# Side-chain replacements in a minibinder against a YHS domain-containing protein

The target was a YHS domain-containing protein from Algisphaera agarilytica, possibly a single domain of it.

Target sequence: MTAPQALSQADGNVDKNGVAIKGYDPVAYFPDHGGEATKGKKDITAEYNGAVYRFASEANRDVFLSDPEAYAPAYGGWCAYAMADGKPVTVDPKRFEVHDGRLFLFYRDWFTDTLKPWQKDRDTLRDRADRAWSEIVEESEG

Starting binder sequence: SAREAAIALTDVKIRFKRSMMRLTRRLAREARRSGGPSGEPEFLFRLHRDYYHDRRAERARLAA

Predicted complex (target, then binder):
């Protein structure tokens, strides 16, 4: 028996039921589709790369299904700021940025915000996060 | 006064961040002891420590 291809779910920030982004709609973040963090509905779902995504509407699900890679969060839904250090850290799904057509999510608590330091050095941190994530995915696949 | 209110808020932030530093350091130590992944709590400890020090510096400026 070969190893199962569920490794993409093991890499991504999902809950015990495989639900990404704590059930928030990945399409709704994008300006053309509202530009706001919006909770998805339990019964409007799609699976992509081993993660279950929820959507606020069937229209948003249809948009996602037409190009899932374009709407899925960067770095498997882990905090972008922490990923520049190669660390998979959970996020507040209400703390986000859509930049150059990509969805980034960020850790936040009461008095700590990682979006602000990300924005001060975005290009450098994004390049580092992209490399770190590629290494995580490559190690997991093989 | 406005300055007194700002100091009081900053003191609340300092206490909260100290608590978060202690919690995340404990979680990191427990993860290392049990052989589990320690990267998240270690990163969060450093993040909270940096914010704590920033708030301490702010508090000092407000008190000057």
């Amino acid at each position: 028996m070969t190893a199962p291809q569920a490794l993409s779910q093991a890499d991504g920030n999902v809950d015990k039921n495989g639900v990404a982004i704590k059930g928030y709609d990945p399409v709704a973040y994008f300006p053309d589709h509202g530009g706001e963090a919006t909770k998805g509905k339990k019964d409007i779902t799609a699976e992509y790369n081993g993660a279950v995504y929820r959507f606020a509407s069937e229209a948003n699900r249809d948009v996602f299904l037409s190009d899932p890679e374009a709407y899925a969060p960067a770095y498997g839904g882990w905090c972008a700021y922490a990923m520049a250090d190669g660390k998979p850290v959970t996020v507040d799904p209400k703390r986000f940025e859509v930049h150059d057509g990509r969805l980034f999510l960020f850790y936040r608590d009461w008095f700590t915000d990682t979006l602000k330091p990300w924005q001060k050095d975005r290009d450098t941190l994004r390049d580092r996060a992209d490399r770190a994530w590629s290494e995580i995915v490559e190690e997991s696949e093989g | 006064s406005a300055r007194e209110a700002a100091i009081a808020l900053t003191d609340v932030k300092i206490r909260f961040k100290r608590s978060m530093m202690r919690l995340t350091r404990r979680l990191a130590r427990e993860a290392r002891r049990s052989g589990g992944p320690s990267g998240e709590p270690e990163f969060l400890f450093r993040l909270h420590r940096d914010y704590y020090h920033d708030r301490r510096a702010e508090r000092a400026r407000l008190a000057a």

All structures and binding outcomes described here were computed, and none was measured in an experiment.

## Design 1

In the starting binder, which served as the first baseline, lysine 13 was changed to leucine and glutamate 40 to glutamine. The pair was predicted to be harmful.

Lys13, in the binder's first helix, had rested against the target's Phe111, while Glu40, in the second helix, had lain against the target's Val89. Each replacement removed a charge. The variant could not be placed reliably on the target, so its contacts were unknown, and neither replacement could be singled out. Both were dropped.

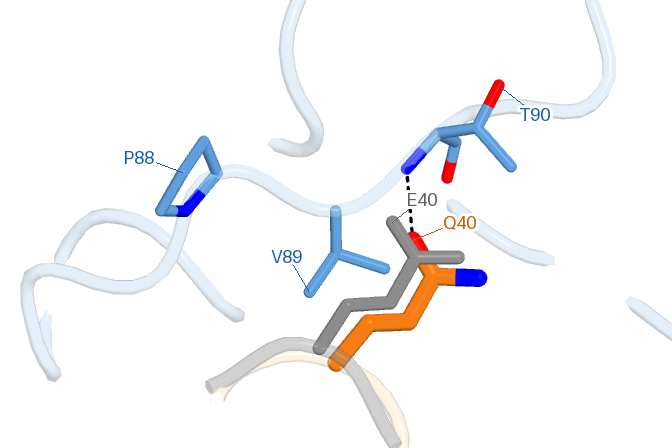
Glutamate 40 to glutamine beside target Pro88, Val89 and Thr90, with the old side chain in gray, the new one in orange and the target's residues in blue. Each close-up shows one of several predicted models, with close polar atoms joined by dashes; the text counts only contacts that most of the models share.

## Design 2

Valine 12 to isoleucine, made together with phenylalanine 43 to leucine, was predicted to be severely damaging.

Val12, in the first helix, had only grazed the target's Phe111. Phe43, in the second, had nestled among target Tyr81, Ala82, Lys87 and Val89. Leucine is also hydrophobic but lacks the broad, flat ring, so it may have filled that site poorly. No dependable complex emerged to confirm this or to rule out an effect of the isoleucine, and the baseline stayed.

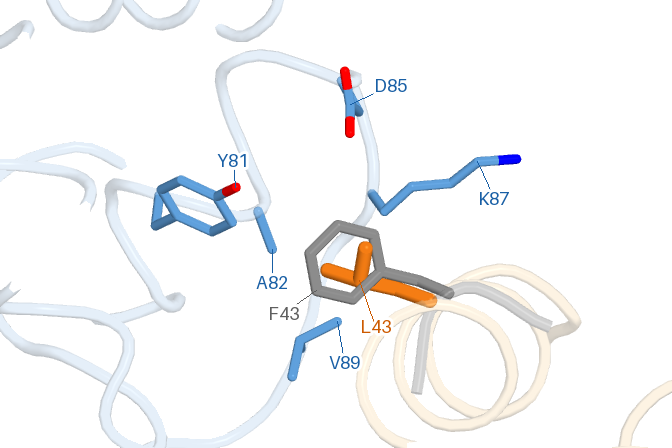
Phenylalanine 43 to leucine among target Tyr81, Ala82, Asp85, Lys87 and Val89.

## Design 3

This design changed phenylalanine 43 to valine and tyrosine 51 to leucine. It was predicted to be very harmful and was discarded.

Tyr51, farther along the second helix, had leaned on target Thr112 and formed a hydrogen bond with the backbone of target Asp113. A leucine side chain cannot make that bond, and valine at position 43 has much less reach than phenylalanine. Either loss could have been why the binder found no convincing position.

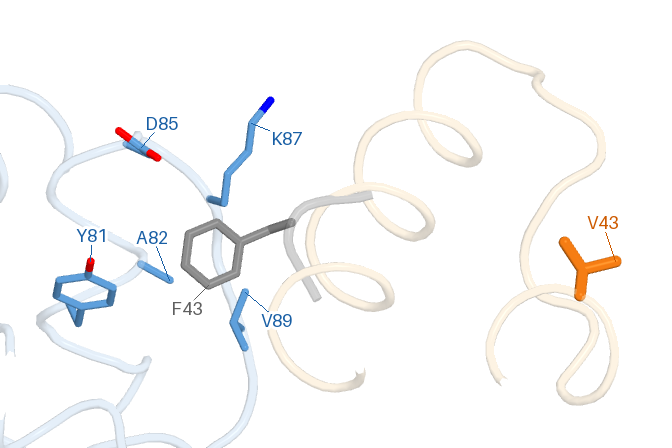
Phenylalanine 43 to valine, overlaid on the baseline's pose, with target Tyr81, Ala82, Asp85, Lys87 and Val89.

## Design 4

Leucine 47 to glutamate was paired with tyrosine 51 to serine, a combination predicted to be highly damaging.

Leu47, in the second helix, had sat against target Tyr107, Thr112 and Thr114. Glutamate would bring a charge to that patch, and shielding a charge from water is costly. Serine retains a hydroxyl but probably held it too close to the helix to stand in for Tyr51. These remained inferences, since the bound arrangement was uncertain. Neither replacement was kept.

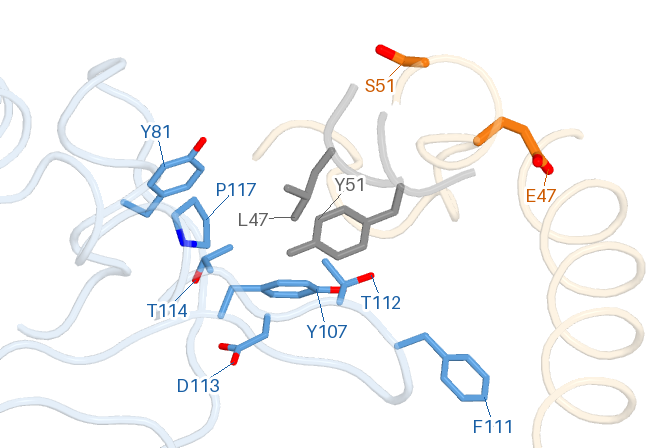
Leucine 47 to glutamate and tyrosine 51 to serine, overlaid on the baseline's pose, near target Tyr107, Thr112, Asp113 and Thr114.

## Design 5

Changing phenylalanine 16 to tyrosine and leucine 47 to asparagine was predicted to be strongly harmful.

From the first helix, Phe16 had met the target's aromatic Trp110 and Phe111. Tyrosine preserves the ring, whereas asparagine exchanges the hydrocarbon surface of Leu47 for a polar amide. The latter was the more drastic change chemically, but with no trustworthy model of the complex, the blame could not be divided. The baseline was retained.

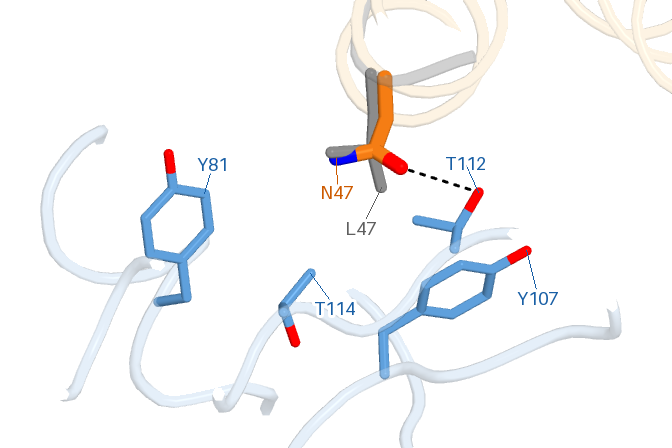
Leucine 47 to asparagine beside target Tyr81, Tyr107, Thr112 and Thr114.

## Design 6

A single replacement, histidine 48 to phenylalanine, was predicted to be severely damaging.

His48, in the second helix, had pressed against target Tyr107 and formed a hydrogen bond with target Asp109. Phenylalanine offers a ring without histidine's polar nitrogens, and the variant had no well-defined binding mode. This suggested that a purely nonpolar ring was a poor neighbor for the aspartate. His48 stayed.

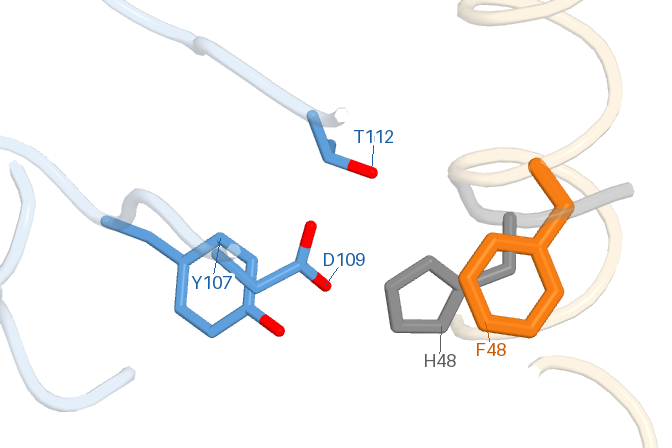
Histidine 48 to phenylalanine, overlaid on the baseline's pose, with target Tyr107, Asp109 and Thr112.

## Design 7

Here phenylalanine 16 to isoleucine accompanied phenylalanine 43 to aspartate. Together they were predicted to be very harmful.

Each helix gave up an aromatic ring, one facing target Trp110 and Phe111, the other facing the patch around target Tyr81 and Val89. A short, charged aspartate seemed especially ill suited to replacing nonpolar packing, although its effect was not isolated. The variant could not be positioned with confidence and was set aside.

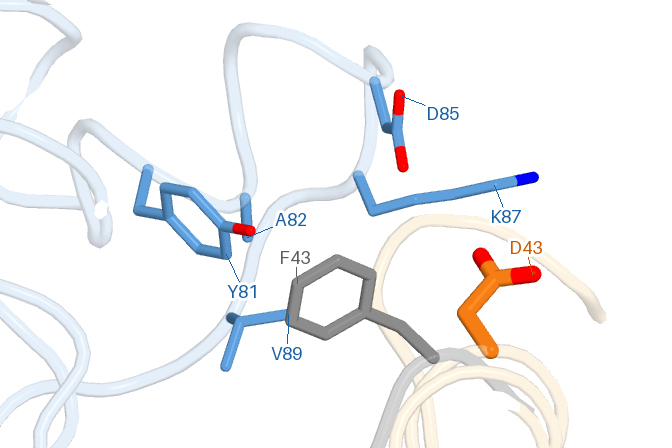
Phenylalanine 43 to aspartate, overlaid on the baseline's pose, among target Tyr81, Ala82, Asp85, Lys87 and Val89.

## Design 8

The only replacement was lysine 17 to tyrosine, and it was predicted to be highly damaging.

Lys17, in the first helix, had formed a salt bridge with target Asp109, lain along target Phe111 and Thr112, and made a hydrogen bond to that threonine. Tyrosine is neutral, bulkier and less flexible. In this sequence, the lost charge or the added ring may have been hard to accommodate, but no reliable complex was available to show which. The baseline did not change.

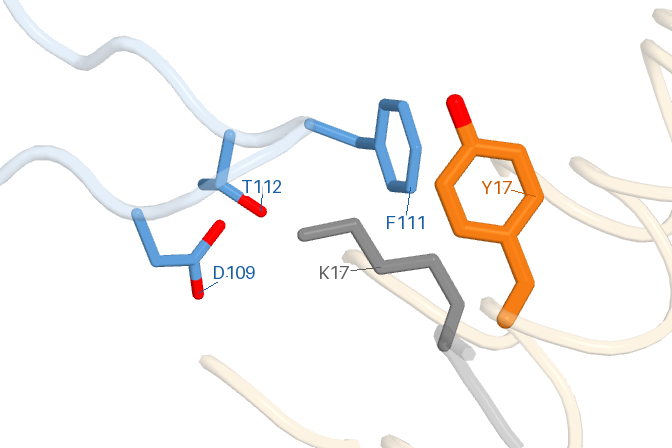
Lysine 17 to tyrosine, overlaid on the baseline's pose, with target Asp109, Phe111 and Thr112.

## Design 9

Phenylalanine 16 to tyrosine was combined with serine 38 to proline. The pair was predicted to be harmless, leaving the design about level with the baseline.

Tyr16 preserved the contacts with target Trp110 and Phe111 and also reached target Asp109. Binder position 38, in a loop, had no lasting contact with the target as either serine or proline. Elsewhere, the binder's Glu40 gained a hydrogen bond to the backbone of target Thr90. The added contacts brought no net predicted benefit, and the pair was not carried forward.

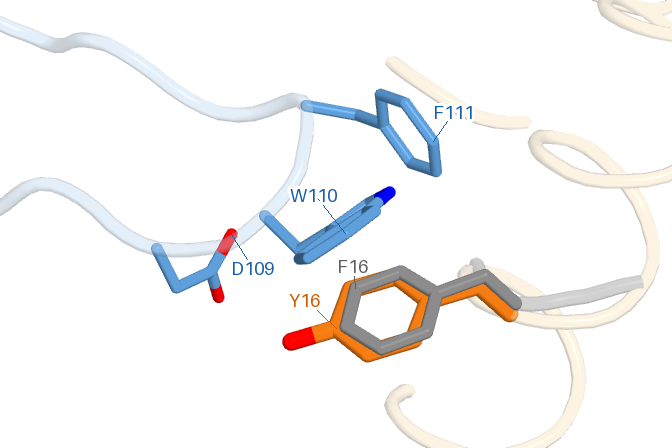
Phenylalanine 16 to tyrosine beside target Asp109, Trp110 and Phe111.

## Design 10

Leucine 44 to methionine and tyrosine 51 to lysine, both in the second helix, were predicted to be strongly harmful together.

Leu44 had rested on target Tyr107, and Tyr51 had engaged target Thr112 and Asp113. Both new side chains are more flexible than the old ones, and lysine also trades a ring for a positive charge. Looser packing was a plausible cause, though the variant's placement was too uncertain to tell. Both were discarded.

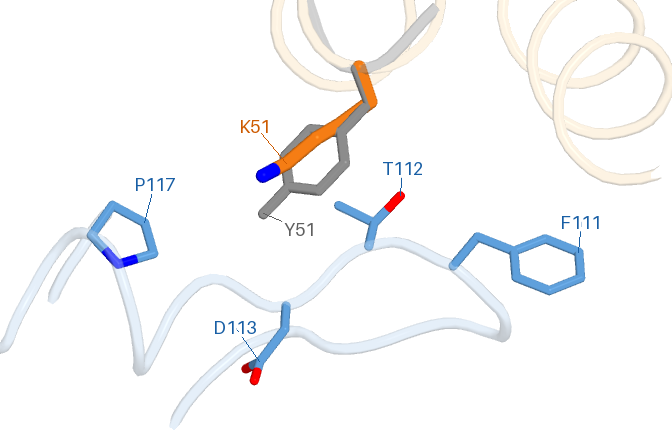
Tyrosine 51 to lysine, overlaid on the baseline's pose, near target Phe111, Thr112, Asp113 and Pro117.

## Design 11

This design changed glutamate 40 to histidine and phenylalanine 43 to tyrosine, and was predicted to be severely damaging.

Both original residues had touched target Val89 from neighboring turns of the second helix. A hydroxyl added at position 43 might have crowded its site or been buried without a partner, and histidine put a ring where a flexible acid had been. No credible bound structure was available to separate these possibilities, and the baseline stood.

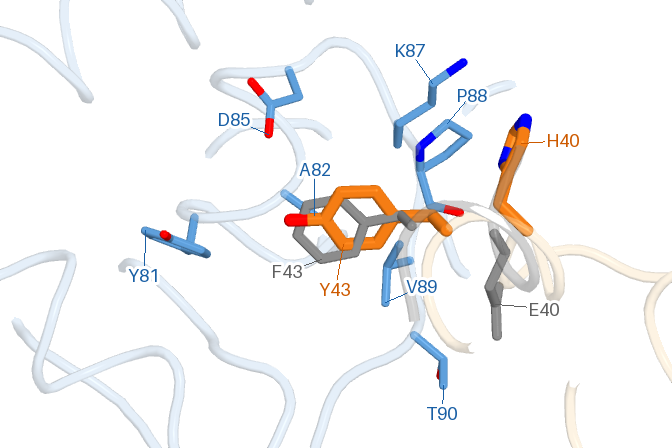
Glutamate 40 to histidine and phenylalanine 43 to tyrosine near target Tyr81, Ala82, Lys87, Val89 and Thr90.

## Design 12

Lysine 13 to valine was predicted to be tolerated, with essentially no change from the baseline.

Val13 lay against target Phe111 just as Lys13 had. The contact therefore seemed to depend on the hydrocarbon part of lysine more than on its charge, and a small nonpolar side chain could supply it. With no gain, the replacement was not adopted.

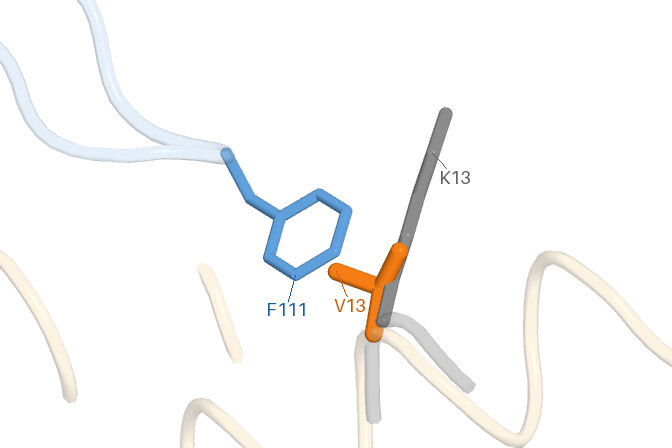
Lysine 13 to valine beside target Phe111.

## Design 13

Next came glutamate 40 to tyrosine, which was predicted to be very harmful.

Glu40 had lain against target Val89, whereas the tyrosine variant had no clear seat on the target. The ring may have been too bulky, or the negative charge may have mattered. Glutamine and histidine here had also appeared in poorer designs, though each alongside another replacement. Glu40 was retained.

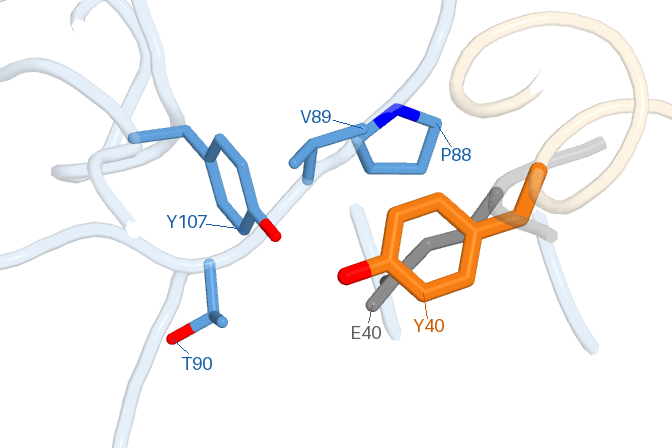
Glutamate 40 to tyrosine with target Pro88, Val89, Thr90 and Tyr107.

## Design 14

Phenylalanine 16 to tyrosine was made alone. It was predicted to be helpful, and this design became the baseline.

The ring still met target Trp110 and Phe111, and the residue now both touched target Asp109 and formed a hydrogen bond with it. Tyrosine probably suited this spot because it offers an aromatic face to the rings and a hydroxyl to the neighboring acid.

In hindsight, this pointed to asparagine 47 as the likely problem in design 5. It also suggested that proline 38 had offset the benefit in design 9, where this hydrogen bond was not seen.

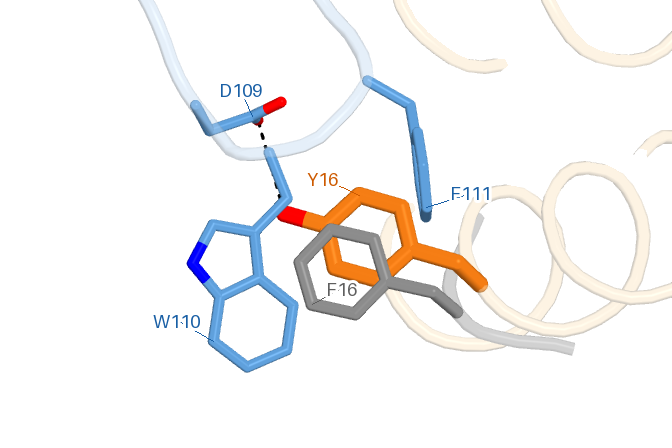
Phenylalanine 16 to tyrosine with target Asp109, Trp110 and Phe111.

## Design 15

On the baseline carrying Tyr16, lysine 17 to tyrosine was joined by serine 19 to alanine. The combination was predicted to be highly damaging.

Lys17 had still held its salt bridge to target Asp109, its contact with target Phe111 and its hydrogen bond to target Thr112. Ser19, also in the first helix, had made no persistent contact. The variant gave no dependable complex, echoing design 8, and neither replacement was kept.

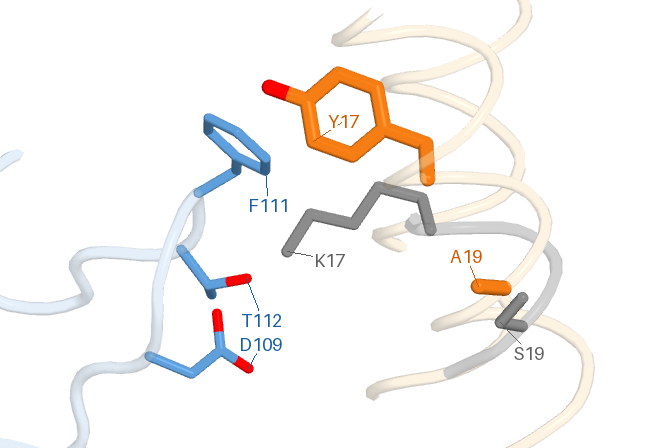
Lysine 17 to tyrosine and serine 19 to alanine, overlaid on the baseline's pose, with target Asp109, Phe111 and Thr112.

## Design 16

Lysine 17 to tyrosine, made by itself on the same baseline, was predicted to be strongly harmful.

The change removed the charge that had paired with target Asp109, and the binder's position was again unresolved. Alanine 19 was thus not needed to explain the previous result, and Tyr16 was not enough to make a neighboring tyrosine acceptable. The baseline stayed.

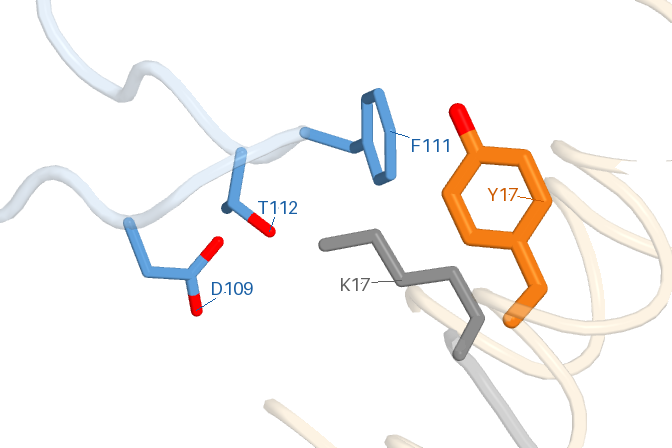
Lysine 17 to tyrosine, superimposed on the baseline's pose, beside target Asp109, Phe111 and Thr112.

## Design 17

Changing histidine 48 to tyrosine was predicted to be harmful.

In this baseline, His48 had only brushed target Tyr107, Asp109 and Thr112. Tyr48 formed hydrogen bonds with the first two and rested on the third. The binder's Glu40 also gained a hydrogen bond to the backbone of target Thr90, and its Arg46 a salt bridge with target Asp85.

However, binder Lys17 lost its salt bridge with target Asp109, and binder Phe43 lost contact with target Asp85. The longer side chain may have competed for Asp109 or shifted the binder, so that the new bonds cost more than they returned. The replacement was dropped.

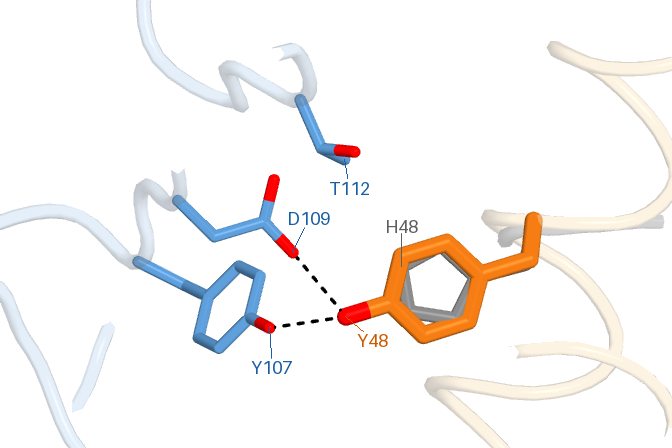
Histidine 48 to tyrosine beside target Tyr107, Asp109 and Thr112.

## Design 18

Lysine 17 to tyrosine was paired with glycine 36 to glutamate. The pair was predicted to be highly advantageous, and both replacements entered the baseline.

Tyr17 gave up the salt bridge, but lay against target Phe111 and Thr112 and formed a hydrogen bond with the backbone of that phenylalanine. On the binder's second helix, Glu40 gained a hydrogen bond to the backbone of target Thr90, and His48 gained one to target Asp109.

Binder position 36, in the loop, made no sustained target contact before or after. Yet Glu36 was the sole difference from design 16, and its contacts did not explain the reversal. Replacing a flexible glycine may have steadied the loop and helped align the helices. Glu36 was never tried alone, so the gain belonged to the combination.

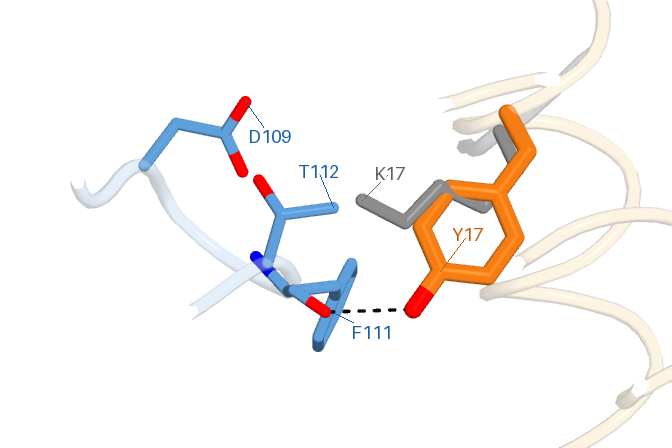
Lysine 17 to tyrosine with target Asp109, Phe111 and Thr112.

## The final design and what the target wants

Design 18 was the best overall, with a confidently modelled interface and a large predicted improvement over the start. It carried phenylalanine 16 to tyrosine, lysine 17 to tyrosine and glycine 36 to glutamate.

Final binder sequence: SAREAAIALTDVKIRYYRSMMRLTRRLAREARRSGEPSGEPEFLFRLHRDYYHDRRAERARLAA

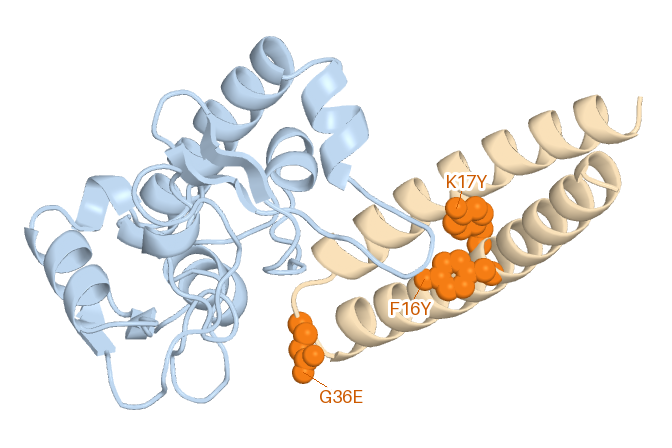
The whole final complex, with the target in pale blue, the binder in pale orange and the side chains that differ from the start as orange spheres.

On the binder's first helix, the predictions favored covering target Trp110 and Phe111 while bonding to nearby polar groups. Tyrosine at position 16 was the clearest example, reaching target Asp109. Binder Val12 and Lys13 added packing against target Phe111, with valine tolerated at 13. Position 17 favored lysine over tyrosine while Gly36 remained, and tyrosine succeeded there only alongside Glu36.

On the second helix, the predictions favored the original residues. Phe43 supplied a nonpolar ring for the site around target Tyr81, Ala82 and Val89, and Leu44 and Leu47 gave hydrophobic cover to target Tyr107. Around them, binder Glu40, Arg46, His48 and Tyr51 made polar links to the target's Thr90 backbone, Asp85, Asp109 and Asp113 backbone, respectively.

The predictions argued most directly against tyrosine at binder position 40 and phenylalanine or tyrosine at 48. They also disfavored designs that replaced Phe43 or Tyr51 or made position 47 polar, although that evidence came only from paired replacements. Overall, they favored preserving the packed center of the interface, adding a hydrogen bond where a ring already fitted, and judging each replacement together with the loop between the helices.